The target is a RapZ C-terminal domain-containing protein from Actinomycetes.

Target sequence: MSRLIEVSSFGFGHDPAPAAHDVRDLRPFRDPHLSPEFRHMTAKDLKVRRTVMATPGVVNLVVSVLASVDAYLDAEYEGPVRIAVGCTGGRHRAPTVAIALHAVMSGFVDTARDMHPSLGALGVSYLGRGLSVSLSHRDIDKPVIQR

Starting minibinder: MEISKKILREAIKELRALAEELRKSGDESLAEAIRAKIVHNIRQAMSDEEAEEVIAEIERVMAEHRRRRRS

Here is the predicted structure of the unmutated complex.
Amino acid sequence: MSRLIEVSSFGFGHDPAPAAHDVRDLRPFRDPHLSPEFRHMTAKDLKVRRTVMATPGVVNLVVSVLASVDAYLDAEYEGPVRIAVGCTGGRHRAPTVAIALHAVMSGFVDTARDMHPSLGALGVSYLGRGLSVSLSHRDIDKPVIQR
Amino acid sequence: MEISKKILREAIKELRALAEELRKSGDESLAEAIRAKIVHNIRQAMSDEEAEEVIAEIERVMAEHRRRRRS
């Protein structure tokens, strides 16, 4: 029987975090090399995804979320496991990590590897897990937040 | 079993890429976390006997990559 993992991304600058079993705050992870070019781009672009995944600590965070999912899968609760990741605007960091989690847990090996070399083998290891993973991005199409 | 063969076929290229990335980073804690996650997933996906065969081959491929780096 397939267990459902629901992965969502959001921006803290738009609305509060959605209800989820595990909510991760990505604001401490900076993307100091985002250029003016990235202003018109979001995590829909592979160049953005690669830049975010190369940020120190981000692969560690992804692996820690994967372990967290296993904890909820082991629990008495049998409904969907809900994971939410947020950054300020919900356009770059949070959607990237959500896409990585979705690709890895779904066994979409090419998509995972293209984002970071460490994710390919992780994705292969999920091919037999039988997980069903959904992905949504609450704020990816919203305007850039002015500070 | 078919799933164990599928995993092994998909794994070789990706394991080599992983090994190179972990060598570059030098982050032993991350390396251990990733290897543990891979082993856990394999054990969840198949019988104990099949899992040990797959894990042994994964370890063999990773060891071959380490040896190539030393020489």

The structures and binding effects described here were computed, not measured, and remain predictions however plausible they seem.

## Design 1

Replacing binder alanine 17 with valine, asparagine 41 with glutamine and isoleucine 42 with leucine was predicted to impair binding. Val17, in helix 1, gained packing against target Arg113 and Pro117, and Leu42, in helix 2, still rested on target Ser125. The longer Gln41 traded a hydrogen bond to Ser125 for bonds to target Asp70 and Tyr126. Its reach may have disturbed its neighbours, since binder Lys37 stopped packing on Tyr126. The starting design remained the running best.

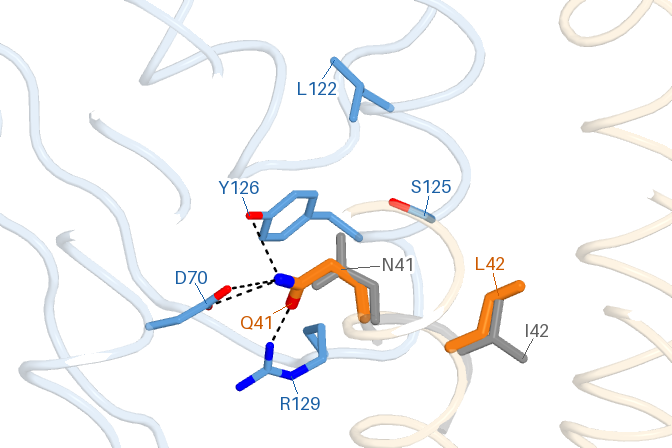
Asparagine 41 to glutamine and isoleucine 42 to leucine near target Asp70, Ser125, Tyr126 and Arg129, with old side chains gray, new ones orange and target residues blue. Here and below, any dashes link polar atoms that lie close in one sampled model; some don't hold up in repeat predictions, and the text doesn't count them.

## Design 2

With lysine 13 changed to glutamate, lysine 37 to asparagine and glutamine 44 to tyrosine, predicted affinity decreased sharply. Lys37 had laid its long chain on target Leu66, Leu122 and Tyr126 and formed a salt bridge with Asp70. The short, neutral Asn37 lost Leu66 and the bridge, and binder His40 lost its hydrogen bond to Asp70 too. Abandoning that carboxylate probably outweighed removing the like charge between binder Lys13 and target Arg113.

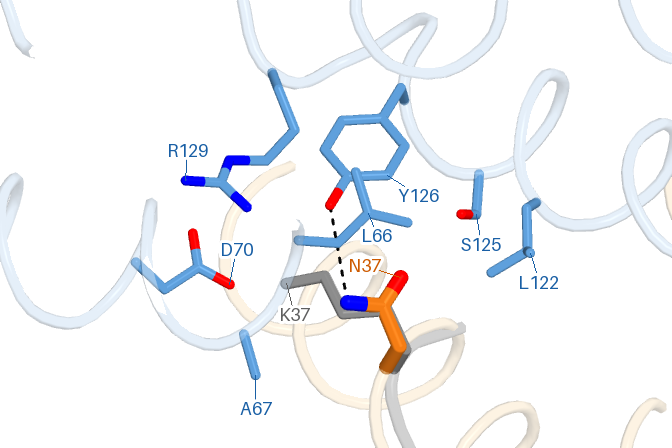
Lysine 37 to asparagine near target Leu66, Asp70, Leu122 and Tyr126.

## Design 3

Alanine 33 to tryptophan, lysine 37 to methionine and asparagine 41 to aspartate were together predicted to be neutral. Met37 gave up the salt bridge, but Trp33 spread across target Val63, Leu66 and Ala67 and hydrogen-bonded to Asp70, perhaps compensating. Asp41 kept the bond to target Ser125 while losing Arg129. The binder also shifted its pose, and the replacements were not kept.

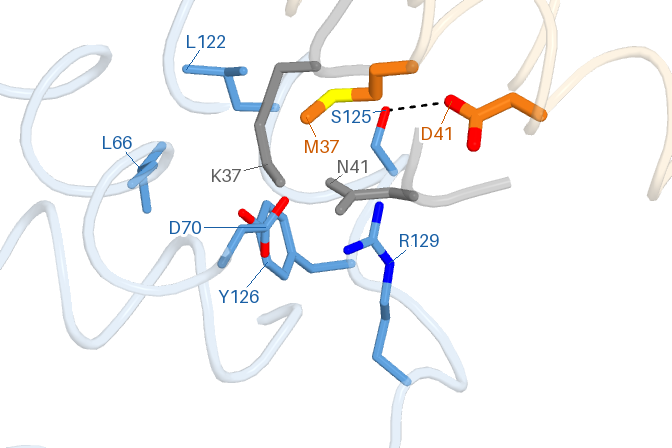
Lysine 37 to methionine and asparagine 41 to aspartate near target Asp70, Leu122, Ser125 and Arg129.

## Design 4

The design combining isoleucine 7 to tyrosine, lysine 37 to arginine and histidine 40 to phenylalanine was inferior by the score. Arg37 preserved the lysine's contacts, and Tyr7 gained packing on target Leu127. Phe40, however, set a nonpolar ring against target Asp70 where histidine had offered a hydrogen bond, a plausible source of the penalty.

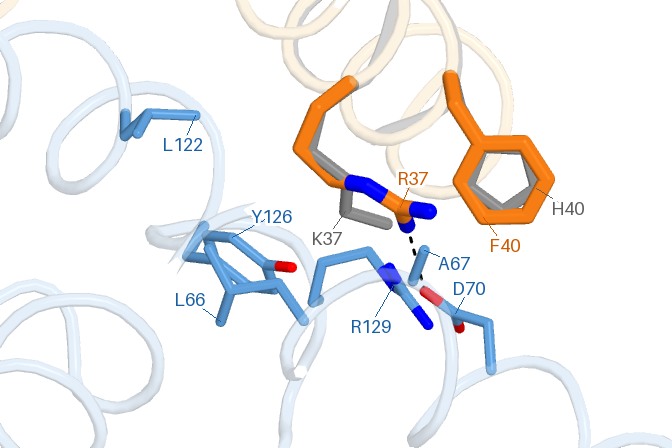
Lysine 37 to arginine and histidine 40 to phenylalanine near target Leu66, Asp70 and Tyr126.

## Design 5

Changing glutamate 14 to glutamine, lysine 37 to tyrosine and isoleucine 42 to leucine was expected to reduce affinity severely. The complex could not be modelled with confidence, so the new contacts are unknown. Both starting salt bridges, binder Glu14 to target Arg113 and binder Lys37 to target Asp70, necessarily vanished, which may have left both helices poorly anchored.

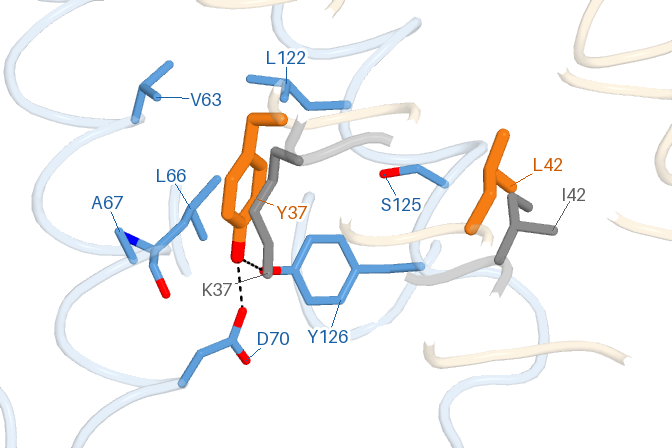
Lysine 37 to tyrosine and isoleucine 42 to leucine, with target Leu66, Asp70, Leu122 and Ser125.

## Design 6

Alanine 17 to isoleucine, glutamate 21 to tyrosine and isoleucine 34 to leucine were jointly predicted to improve binding. Ala17 had only grazed target Pro117, whereas Ile17 packed against it and Arg113. Tyr21 kept the glutamate's partners, target His116 and Pro117, but a flat aromatic face probably suits those two rings better than a carboxylate does. Leu34, in helix 2, loosened its hold on target Val63 and Leu122. This became the running best, with all three replacements carried forward.

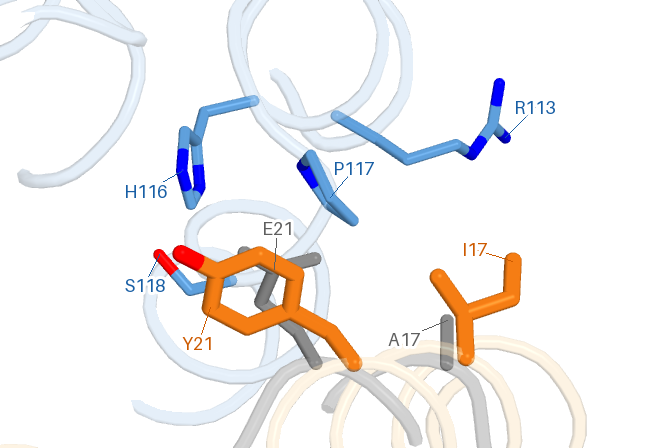
Glutamate 21 to tyrosine and alanine 17 to isoleucine near target Arg113, His116 and Pro117.

## Design 7

Isoleucine 3 to leucine, tyrosine 21 to lysine and glutamine 44 to serine were predicted to be strongly deleterious. Lys21 still reached target His116 and Pro117, though a flexible chain may cover them less well than a ring. Leu3, in the binder's N-terminal loop, lost target Leu127, while Ser44 stayed against Arg129. These modest changes do not fully explain so large a drop.

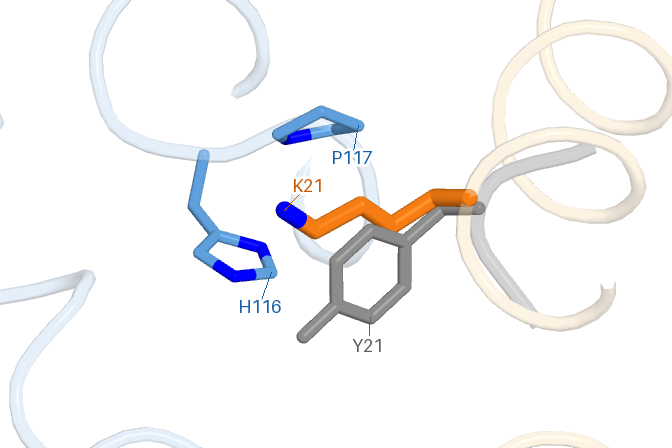
Tyrosine 21 to lysine beside target His116 and Pro117.

## Design 8

Predicted affinity decreased with lysine 13 to arginine, leucine 15 to glycine and leucine 18 to phenylalanine. Arg13 gained a salt bridge to target Asp110 but remained near the like-charged Arg113. Leu18 had fitted against target Ser118 and Ala121, and the rigid Phe18 kept only Ser118. Glycine in the middle of helix 1 may also have destabilized the binder.

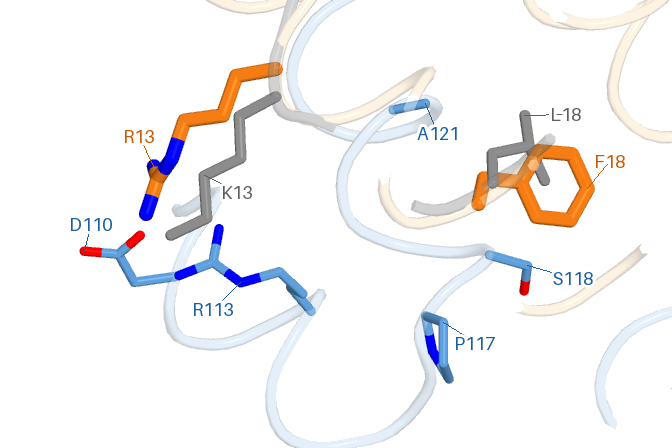
Leucine 18 to phenylalanine and lysine 13 to arginine near target Asp110, Arg113, Ser118 and Ala121.

## Design 9

Replacing lysine 13 with alanine, asparagine 41 with phenylalanine and alanine 45 with threonine gave a design far inferior by the score. No reliable binding arrangement emerged. Phenylalanine cannot make Asn41's hydrogen bonds to target Ser125 and Arg129, and threonine might crowd target Gly128, where Ala45 had packed, but both explanations are conjecture.

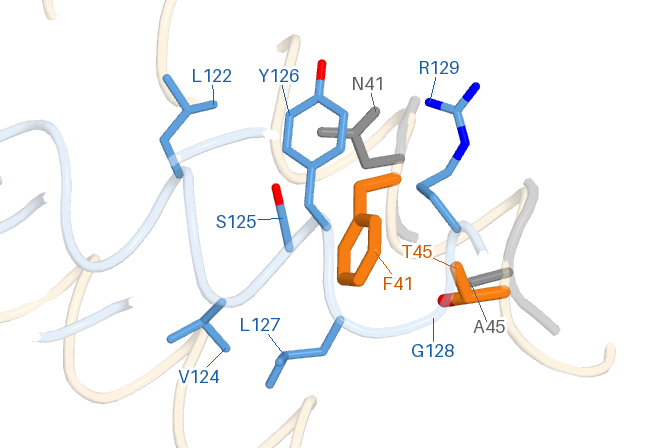
Asparagine 41 to phenylalanine and alanine 45 to threonine, laid onto the earlier design's pose near target Ser125, Gly128 and Arg129.

## Design 10

Isoleucine 7 to valine, glutamate 10 to valine and alanine 36 to serine were expected to reduce affinity. Glu10 had packed on target Val124 and Leu127, but the shorter Val10 merely brushed Val124, suggesting that reach mattered more than hydrophobicity here. Val7 made only glancing contacts, and position 36 had no lasting partner before or after.

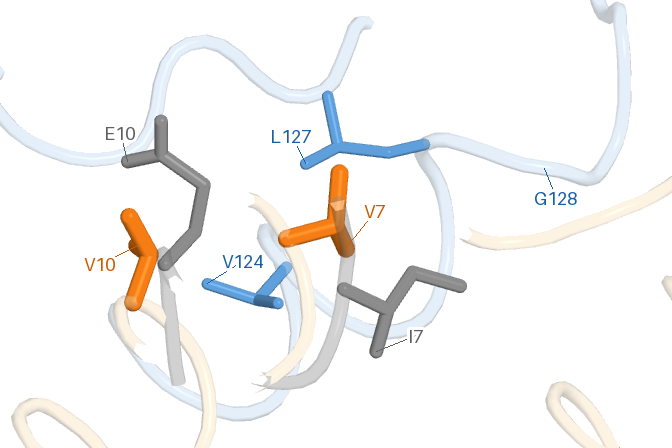
Glutamate 10 to valine and isoleucine 7 to valine near target Val124, Leu127 and Gly128.

## Design 11

The combination of isoleucine 17 to leucine, tyrosine 21 to leucine and alanine 33 to tyrosine was predicted to impair binding greatly. Leu17 lost target Pro117 and Leu21 lost His116, so hydrophobic character alone seemed insufficient to cover that loop. Tyr33 only skimmed target Asn60 and Val63, without the broad contact tryptophan had made.

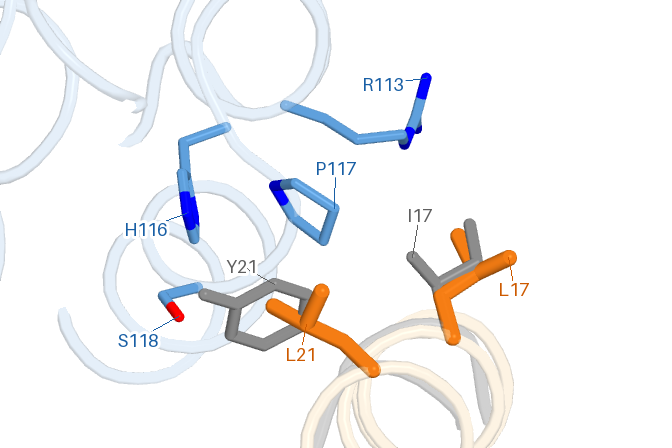
Tyrosine 21 to leucine and isoleucine 17 to leucine near target Arg113, His116 and Pro117.

## Design 12

When alanine 11 became isoleucine, tyrosine 21 threonine and asparagine 41 isoleucine, predicted affinity decreased steeply. Ile11 gained packing on target Val124, but the small Thr21 no longer reached His116. Ile41 kept the asparagine's packing without its hydrogen bonds to target Ser125 and Arg129, probably leaving those polar groups poorly satisfied.

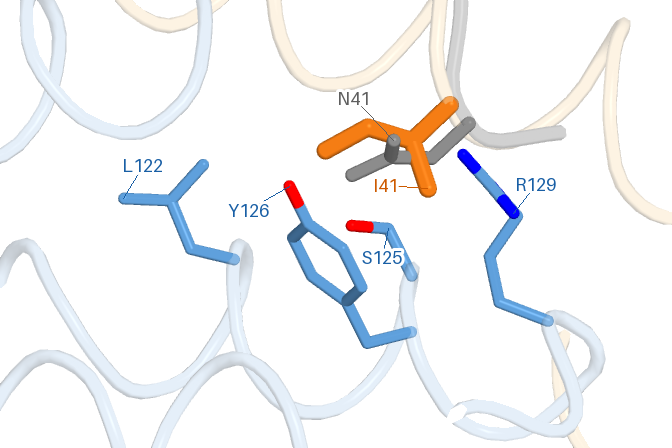
Asparagine 41 to isoleucine near target Ser125, Tyr126 and Arg129.

## Design 13

Glutamate 14 to arginine, asparagine 41 to glycine and glutamine 44 to lysine were predicted to be highly deleterious. Arg14 exchanged the salt bridge with target Arg113 for one with Asp110, and Lys44 added another with target Asp74. Gly41, lacking a side chain, surrendered the hydrogen bonds to target Ser125 and Arg129. The new charge pairs apparently could not make up for the losses.

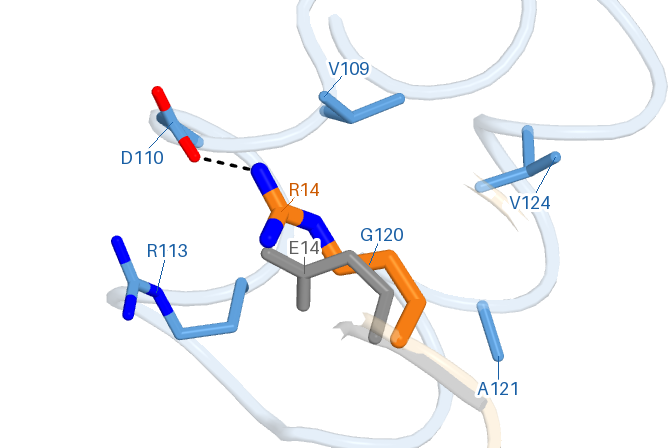
Glutamate 14 to arginine near target Val109, Asp110, Arg113 and Val124.

## Design 14

Isoleucine 3 to tyrosine, leucine 18 to methionine and alanine 45 to glycine left predicted affinity essentially unchanged. The flexible Met18 retained target Ser118 and Ala121. Tyr3 hydrogen-bonded to the target backbone at Leu127 and Gly128, while Gly45 lost most of its contact with Gly128, so gain and loss may have cancelled. Design 6 remained the running best.

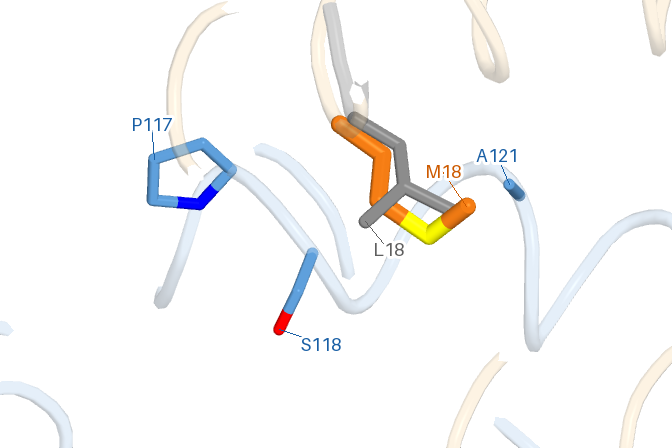
Leucine 18 to methionine near target Pro117, Ser118 and Ala121.

## Design 15

With alanine 11 changed to leucine, leucine 18 to methionine and methionine 46 to tyrosine, the design was superior by the score. Ala11 had hardly reached target Val124, whereas Leu11 packed on both Ala121 and Val124. Met18 kept only target Ser118, and Tyr46, in a binder loop, just grazed Gly128. Leucine covering the target helix's nonpolar face was the likeliest contributor, though it was never tested alone. All three replacements entered the new running best.

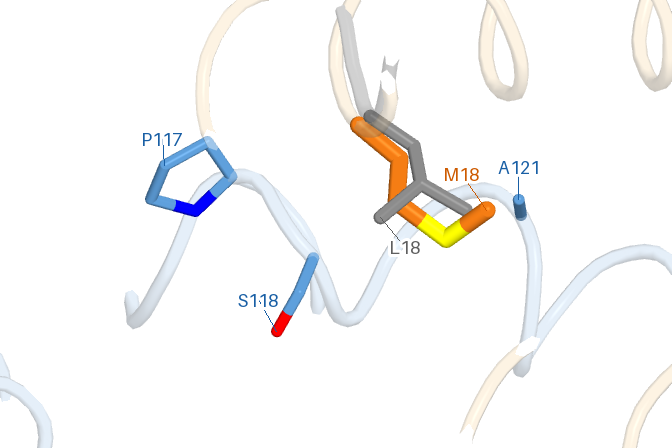
Leucine 18 to methionine, with target Pro117, Ser118 and Ala121.

## Design 16

Lysine 5 to glutamate, arginine 9 to glutamate and alanine 31 to leucine were predicted to be neutral. None of these positions contacted the target steadily before or after, which probably explains why even two charge reversals mattered so little. They were not retained.

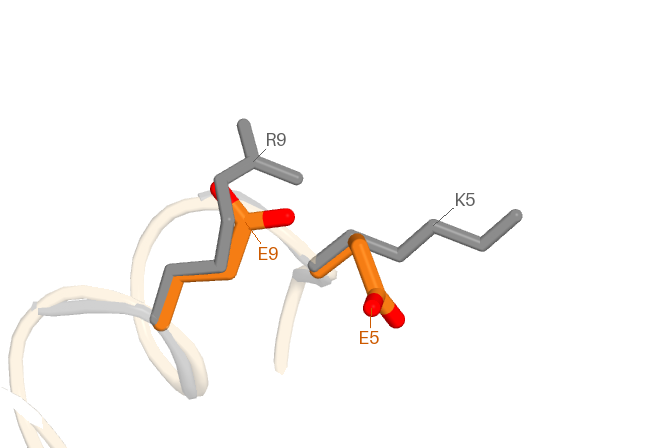
Lysine 5 to glutamate and arginine 9 to glutamate, with no target residue close enough to be drawn.

## What the predictions favor

Design 15 was the best overall, differing from the start by Leu11, Ile17, Met18, Tyr21, Leu34 and Tyr46.

Final sequence: MEISKKILRELIKELRIMAEYLRKSGDESLAEALRAKIVHNIRQAYSDEEAEEVIAEIERVMAEHRRRRRS

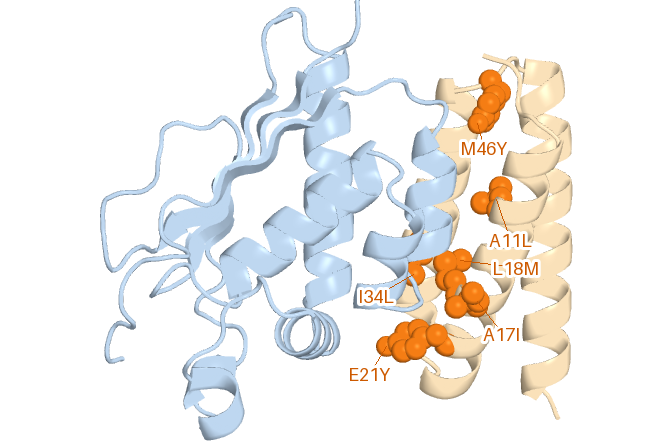
The final complex, with the target pale blue, the binder pale orange and side chains differing from the start as orange spheres.

Because replacements came in groups, individual preferences are inferences. On binder helix 1, the predictions favor glutamate at 14, paired with target Arg113, and leucine at 11 against target Ala121 and Val124. They also favor isoleucine at 17 and an aromatic ring at 21 over the target's His116 and Pro117 loop, leucine or methionine at 18, and enough length at 10 to reach target Val124.

On helix 2, they favor lysine at 37 and histidine at 40 as partners for target Asp70, although a design with Trp33 tolerated losing the lysine. Position 41 appears to need a short polar side chain that hydrogen-bonds to target Ser125. Binder Leu30 and Ile38 supplied packing but were never varied.

The predictions argue against removing the negative charge at 14, swapping Tyr21 for lysine, leucine or threonine, placing a nonpolar residue or glycine at 41, and leaving target Asp70 without a polar partner.